Student: What surface does this nanobody cover on its target, an anti-sigma factor antagonist from Bacillales?

The target: MLQYSTTQEDSHLTVTFDGDFDIEATELIQDTIKPMLSDYSIVTINLSKVPFVDSSGMGLLIDLVRSMESSATVVRIAEVREEVFEVFELLQLPEILGEGTFV

The starting nanobody: EVQLVESGGGLVQPGGSLRLSCTTSTSLSSFLMIGWYRQAPGKQRELVASISVIGVTNYADSMKGRFTISRDNARNTVFLEMNNLTTEDTAVYYCNALELTRPYKKIDYWGQGTQVTVSS

A model of the two together, with the target as the first chain:
Amino acid sequence: MLQYSTTQEDSHLTVTFDGDFDIEATELIQDTIKPMLSDYSIVTINLSKVPFVDSSGMGLLIDLVRSMESSATVVRIAEVREEVFEVFELLQLPEILGEGTFV
Amino acid sequence: EVQLVESGGGLVQPGGSLRLSCTTSTSLSSFLMIGWYRQAPGKQRELVASISVIGVTNYADSMKGRFTISRDNARNTVFLEMNNLTTEDTAVYYCNALELTRPYKKIDYWGQGTQVTVSS
């Protein structure tokens, strides 16, 4: 099961996920994570402890990032493992989300 | 067992149009990529068009502007609209779906193929 922890400094929230990003993360992302992000001006999503993201998980991640497009919140994605980032590149995520999204 | 079923192929005159369909036995969201390849006699199988789980489309250069790929998640179906067909488009068209499984194993699924013949 996907787990998470948060740290914050001022208006910057860091959400660190731990585990696989797949269809089982749907409720967590939609009901818990998404509602909390709008309170911050910068959100960093740390994927250092995420070893695998499947097709459904890619959809959830994209939905999470894009849900903030209508707000003043800046979303960044950090510490993506090499194997995971290769899949992001295959899907052209840096082009779609903006190259500055990945740090 | 994942199954891909193509339909919509057939005989068409040059300048004509066809719409191919590929219906999957599982949700389209389970595939990282799904799309169309074709193989003409004596040639290698080549990509025609693909669409990703997030909706990003890719086309082989020779197909841009003439072919359009789309997906209907509710029907588990991917479409290829082919316009301005020429005899060079004659081939067997195959639906392909790419699944990514742990620990990053890529599994390709293929349909049986549907023949497209462009001839006067």
């Amino acid at each position: 099961m996907l787990q998470y922890s948060t740290t914050q400094e001022d208006s910057h929230l860091t959400v660190t996920f731990d585990g696989d990003f797949d269809i089982e993360a749907t409720e967590l992302i939609q009901d818990t994570i998404k509602p909390m992000l709008s309170d911050y001006s910068i959100v960093t999503i740390n994927l250092s402890k995420v070893p695998f993201v499947d097709s459904s998980g890619m959809g959830l991640l994209i939905d999470l990032v894009r849900s903030m497009e209508s707000s003043a919140t800046v979303v960044r994605i950090a510490e993506v493992r090499e194997e995971v980032f290769e899949v992001f590149e295959l899907l052209q995520l840096p082009e779609i989300l903006g190259e500055g999204t990945f740090v | 067992e994942v199954q891909l079923v193509e339909s919509g192929g057939g005989l068409v005159q040059p300048g004509g149009s066809l719409r191919l369909s590929c219906t999957t036995s599982t949700s389209l969201s389970s595939f990282l990529m799904i799309g169309w390849y074709r193989q003409a006699p004596g040639k290698q199988r080549e990509l025609v068009a693909s669409i990703s789980v997030i909706g990003v489309t890719n086309y082989a250069d020779s197909m841009k502007g003439r072919f359009t790929i789309s997906r209907d998640n509710a029907r588990n179906t991917v479409f290829l609209e082919m316009n301005n067909l020429t005899t060079e488009d004659t081939a067997v068209y195959y639906c392909n779906a790419l699944e990514l499984t742990r620990p990053y194993k890529k599994i390709d699924y293929w349909g049986q193929g549907t023949q497209v013949t462009v001839s006067s």

Tutor: It covers a largely hydrophobic patch of helices and adjoining loops, with acidic residues at the edge. The complexes are models, and every binding outcome is a prediction drawn from them, not a measurement. Numbering is sequential along each chain, without an antibody scheme. Each variant is compared with the best design so far, the template.

Student: What does I54W do in the binder's CDR2?

Tutor: Ile54 rests against the target's Ile62 and Leu93. The variant scores far below the template. No reliable pose emerges, so it is only an inference that tryptophan is too bulky here.

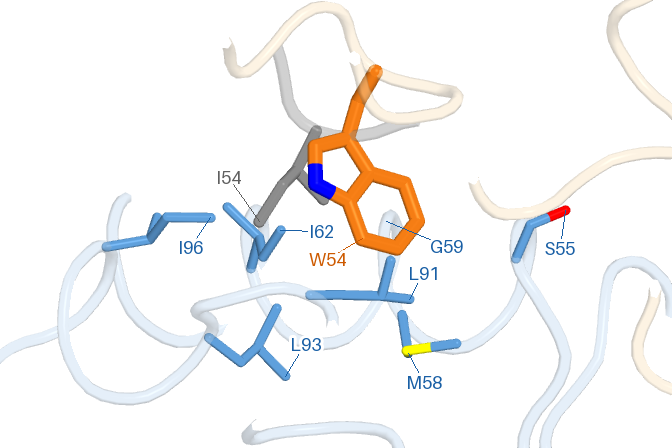
I54W near target Ile62 and Leu93, with the old side chain gray, the new one orange and target residues blue. These views use one predicted model apiece and draw its polar contacts as dashes; some don't hold up in repeat predictions, and the text doesn't count them.

Student: And N58S, in the same loop?

Tutor: Asn58 has no consistent contact with the target. The mutation is predicted to be neutral. Serine finds no partner either, which probably explains why.

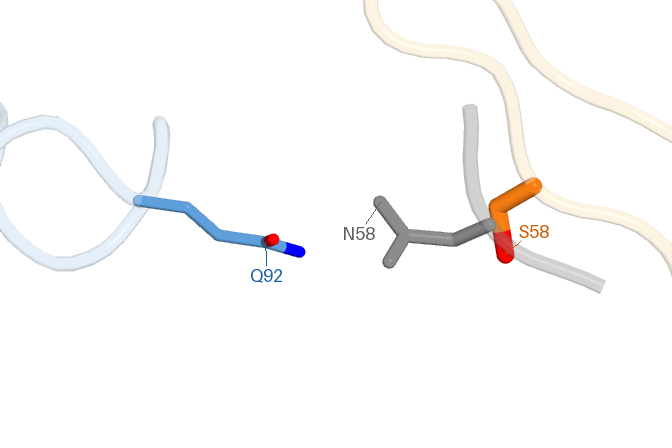
N58S beside target Gln92.

Student: What about L32M/N58R?

Tutor: Leu32, in CDR1, touches target Val87 and Leu91 and makes a backbone hydrogen bond to Ser55; Asn58 is unengaged. The pair scores level with the template. Met32 touches those three residues and Asp54, while binder Ser29 takes over the hydrogen bond. Arg58 only grazes target Leu90 and Gln92. Contacts seem rearranged without net gain.

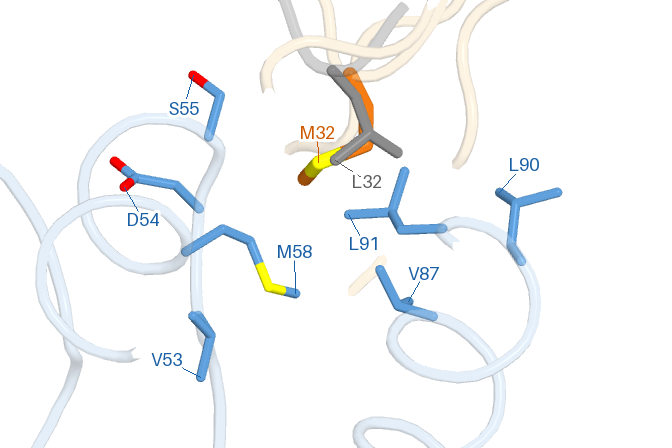
L32M among target Asp54, Ser55, Val87 and Leu91.

Student: How does S52G fare?

Tutor: Ser52, in CDR2, just brushes target Leu91. Glycine is disfavored by the calculation and gives no dependable pose. So faint a contact hardly explains that; perhaps glycine loosens the loop.

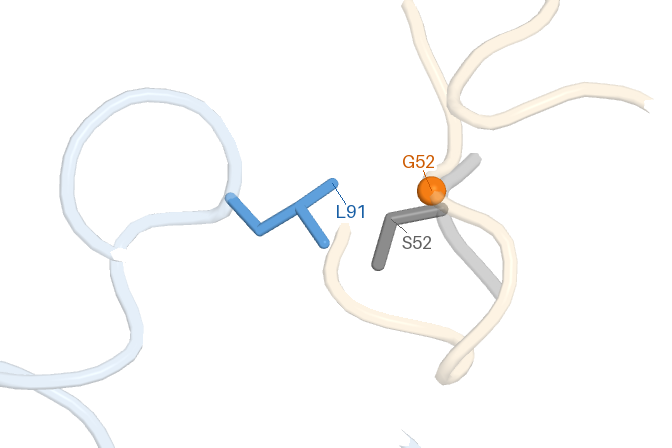
S52G beside target Leu91.

Student: What happens with Y104R in CDR3?

Tutor: Tyr104 lies against target Pro51, Phe52, Glu83, Val84 and Val87, and hydrogen-bonds to the backbone of Pro51 and Val53. Predicted affinity is lower with arginine. It still touches Phe52 and Glu83, bonds to the Glu83 backbone and forms a salt bridge with Glu86, but these apparently fail to replace the lost contacts.

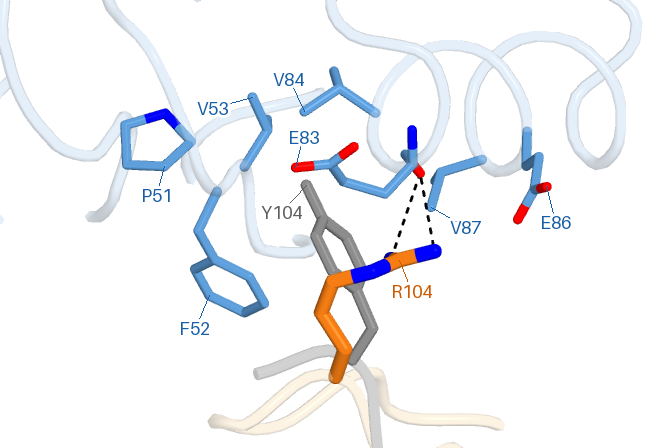
Y104R with target Phe52, Glu83 and Glu86.

Student: And T101I, nearby?

Tutor: Thr101 only skims target Phe52. Predicted affinity is essentially unchanged. Isoleucine skims it too, so the added hydrophobic surface seems to go unused.

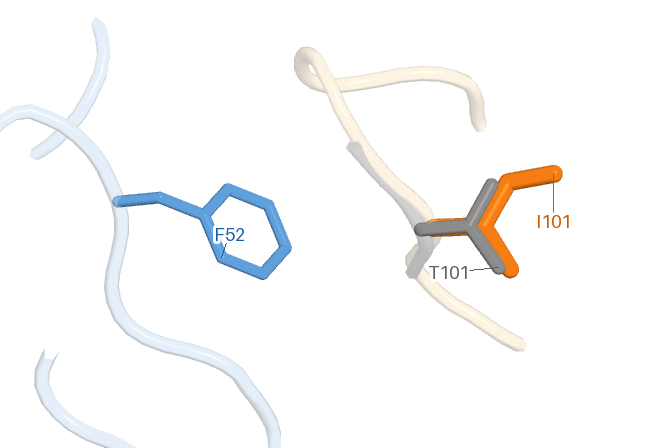
T101I beside target Phe52.

Student: What does S52K do?

Tutor: It replaces the serine at the edge of target Leu91, and scores below the template. The pose is uncertain, but a long, charged side chain may be hard to accommodate beside that leucine.

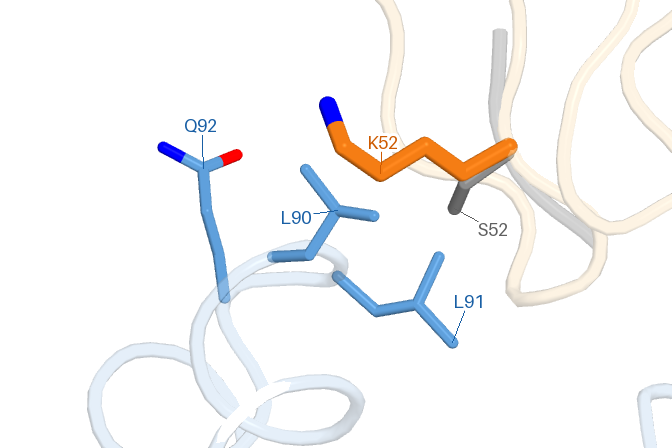
S52K near target Leu90, Leu91 and Gln92.

Student: How about T101F?

Tutor: Again the threonine has only its light touch on target Phe52, and the calculation has no real preference. The ring makes equally marginal contact, suggesting a peripheral position.

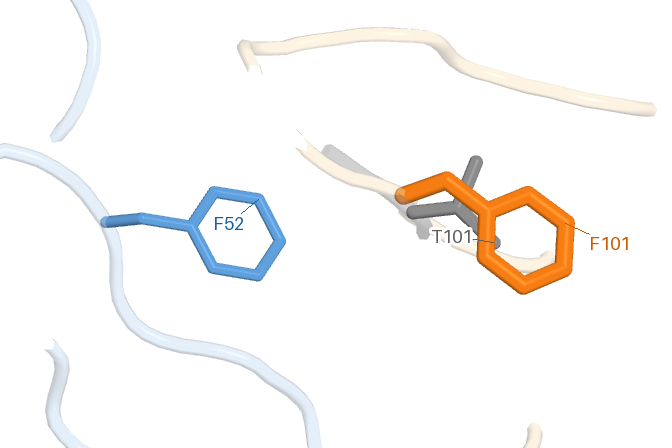
T101F beside target Phe52.

Student: What comes of I54F?

Tutor: This replaces the isoleucine lying on target Ile62 and Leu93. It is predicted to be beneficial and becomes the template. Phe54 keeps both contacts and adds target Met58, Gly59, Leu91 and Ile96, while binder Met33 meets Leu90. Binder Leu32 loses its Ser55 bond and Val87 contact, and Tyr104 its bond to target Val53. A single ring plausibly fills a hydrophobic hollow that isoleucine underfills and tryptophan overfills.

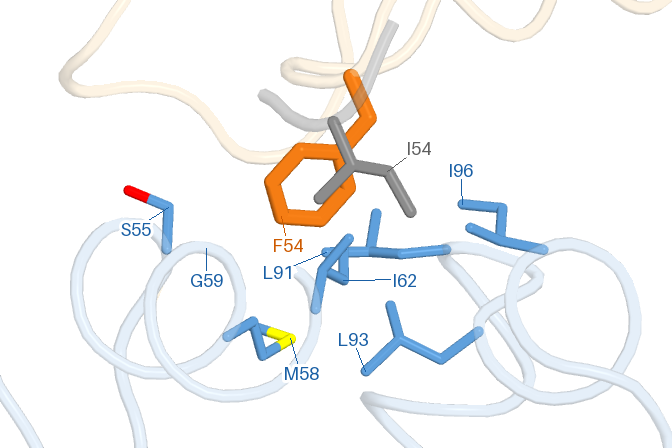
I54F among target Met58, Gly59, Ile62, Leu91, Leu93 and Ile96.

Student: And Y104N on that template?

Tutor: Here Tyr104 sits against target Phe52, Glu83, Val84 and Val87. The variant scores above the template and is carried forward. Asn104 keeps only Glu83 of those, but hydrogen-bonds to the target's Pro51 backbone. That bond may help, or the site may be more comfortable without a large ring.

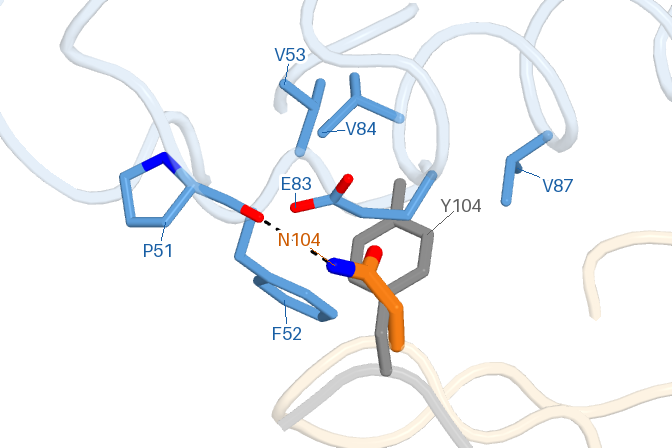
Y104N with target Pro51, Phe52 and Glu83.

Student: What about N58T?

Tutor: Asn58 still lacks a steady partner. Threonine is predicted to be neutral, so the template stays. It grazes target Gln92, and binder Met33 shifts from Leu90 to Leu91, seemingly an even trade.

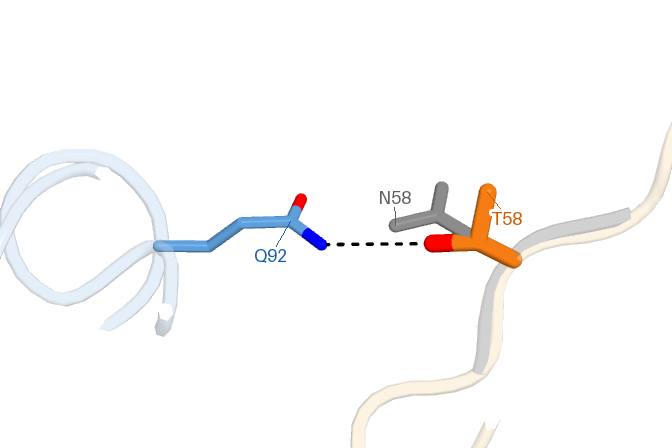
N58T beside target Gln92.

Student: How does R102G fare in CDR3?

Tutor: Arg102 forms salt bridges with target Asp20 and Asp22 and leans on Phe52. Predicted affinity is far lower without it. Glycine scarcely reaches Phe52, and although binder Pro103 now lies on that ring, Asn104 loses its Pro51 bond and Glu83 contact. Lost charge pairing is the likely cause, perhaps compounded by a floppier loop.

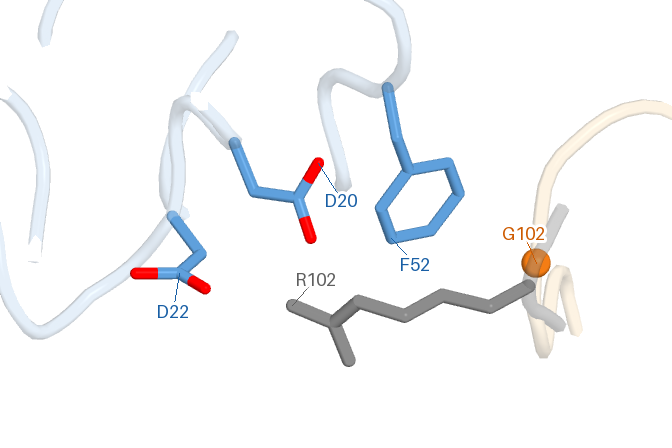
R102G with target Asp20, Asp22 and Phe52.

Student: And S30N/M33I in CDR1?

Tutor: Ser30 makes no lasting contact, and Met33 touches target Leu90. The variant scores about even with the template. Asn30 stays unengaged, while Ile33 touches Leu90 and Leu91, so either hydrophobic side chain seems adequate.

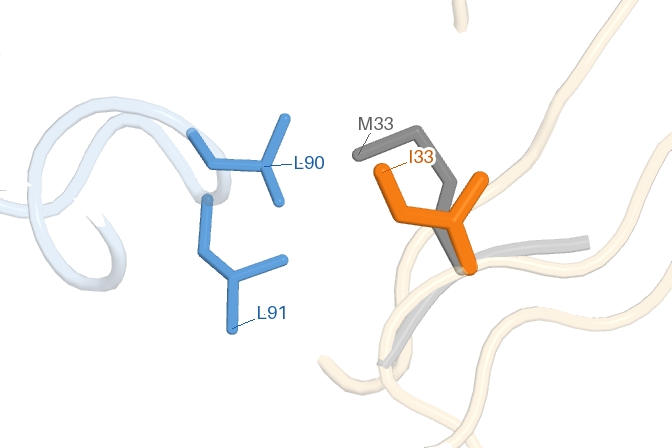
M33I beside target Leu90 and Leu91.

Student: What happens with G55D/N104M?

Tutor: Gly55, in CDR2, has no regular partner; Asn104 bonds to the target's Pro51 backbone and touches Glu83. The pair is favored by the calculation and becomes the template. Asp55 remains unpartnered, while Met104 spreads over target Phe52, Glu83, Val84 and Val87. Binder Leu100 gains target Asp54, and binder Ser29 loses a backbone bond to Ser55. Flexible hydrophobic packing is a plausible reason, but neither mutation can be credited alone.

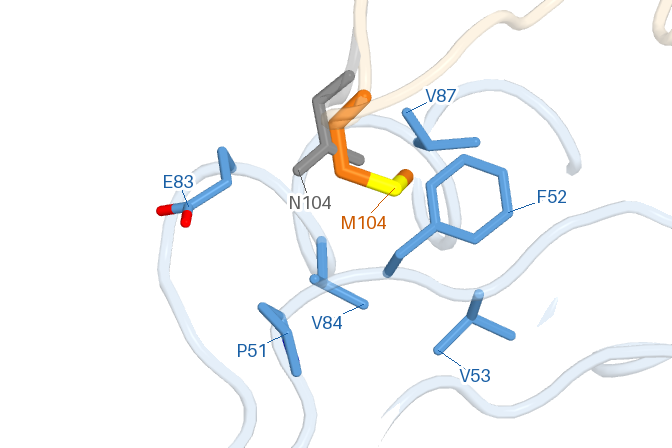
N104M among target Phe52, Glu83, Val84 and Val87.

Student: What does S29D do?

Tutor: Ser29 now only brushes target Ser55. Predicted affinity hardly moves. Aspartate touches it just as lightly, and its charge apparently finds no use.

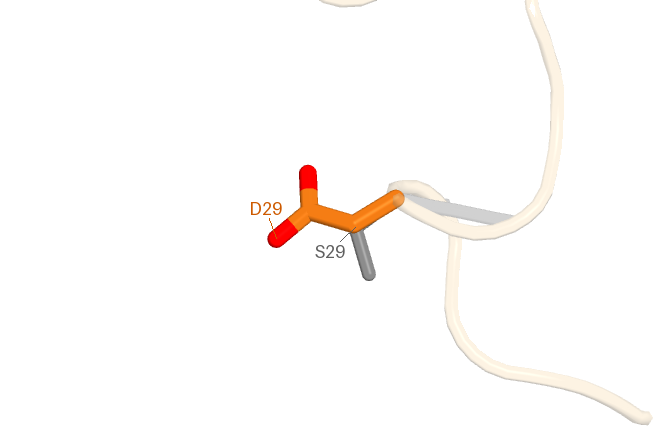
S29D, with no target residue close enough to be drawn.

Student: How about M104F?

Tutor: Met104 covers target Phe52, Glu83, Val84 and Val87. The mutation is predicted to be strongly deleterious. Phenylalanine touches the same residues, though binder Leu100 loses target Asp54. The contacts do not explain so large a drop; a rigid ring may fit less easily than a flexible chain.

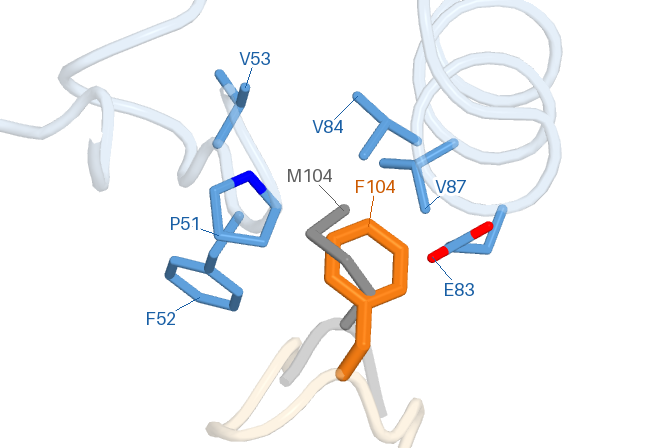
M104F among target Phe52, Glu83, Val84 and Val87.

Student: And the combination L32I/M104F?

Tutor: Leu32 rests on target Leu91, and Met104 on the patch just described. This variant scores below the template. Both new residues keep the old partners, and Leu100 again loses target Asp54. Given its effect alone, Phe104 is the likely liability. The drop is smaller this time, for no reason evident in the contacts.

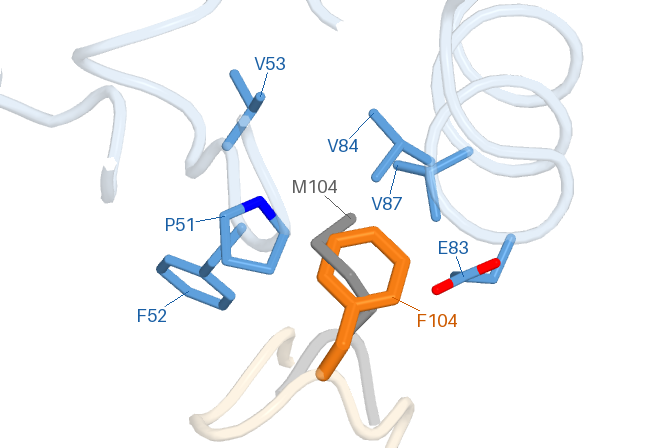
M104F in the paired variant, with target Phe52, Glu83, Val84 and Val87.

Student: What comes of F31L/M33I?

Tutor: Phe31 has no stable target contact, and Met33 lies on target Leu90. Together the mutations are predicted to be neutral. Leu31 is also unengaged, Ile33 adds target Leu91, and binder Ser29 regains its backbone bond to Ser55. Those additions seem to matter little.

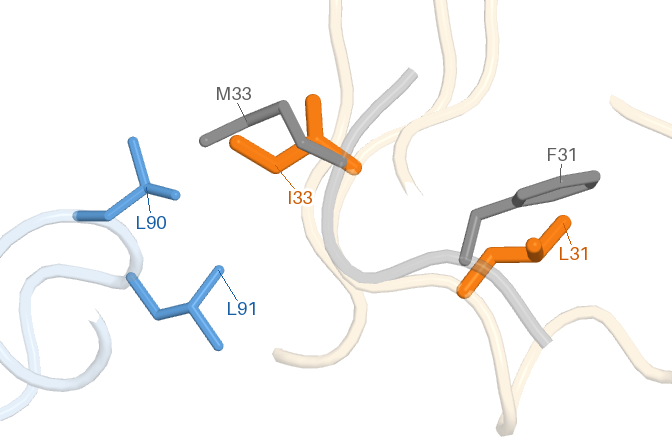
F31L/M33I near target Leu90 and Leu91.

Student: What about S52T?

Tutor: Ser52 still just reaches target Leu91. The variant scores alongside the template, which stays. Thr52 sits more fully against Leu91, and binder Phe54 adds target Ser55. Considering glycine and lysine, this position seems to suit a small hydroxyl-bearing side chain.

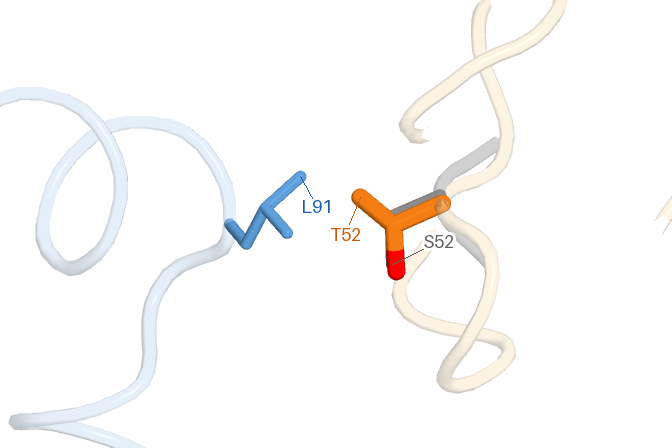
S52T beside target Leu91.

Student: Which design is best overall?

Tutor: The one carrying I54F/G55D/Y104M. It scores far above the starting nanobody, and its interface is modeled with confidence.

Its sequence: EVQLVESGGGLVQPGGSLRLSCTTSTSLSSFLMIGWYRQAPGKQRELVASISVFDVTNYADSMKGRFTISRDNARNTVFLEMNNLTTEDTAVYYCNALELTRPMKKIDYWGQGTQVTVSS

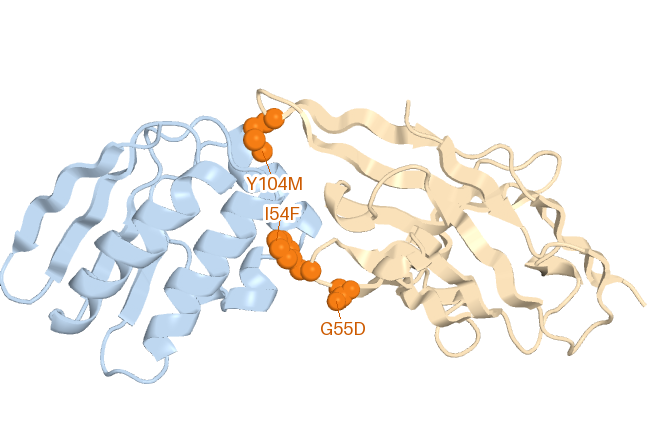
The final complex, with the target pale blue, the binder pale orange and side chains that differ from the start as orange spheres.

Student: So what does this target want from a binder?

Tutor: The predictions favor phenylalanine at binder position 54, against the hydrophobic helical surface around target Ile62 and Leu93, and arginine at 102, pairing with target Asp20 and Asp22. At 104 they favor flexible methionine, introduced together with Asp55, over target Phe52, Val84 and Val87; small, hydrogen-bonding asparagine is also preferred to tyrosine there. Binder Leu32, Met33, Val53, Val56 and Leu100 supply the surrounding hydrophobic contact, while the substitutions tried at 29, 30, 31, 58 and 101 make little predicted difference.

On the binder, the calculations favor keeping serine or threonine at 52 and avoiding glycine or lysine there, along with tryptophan at 54, glycine at 102, and arginine or phenylalanine at 104.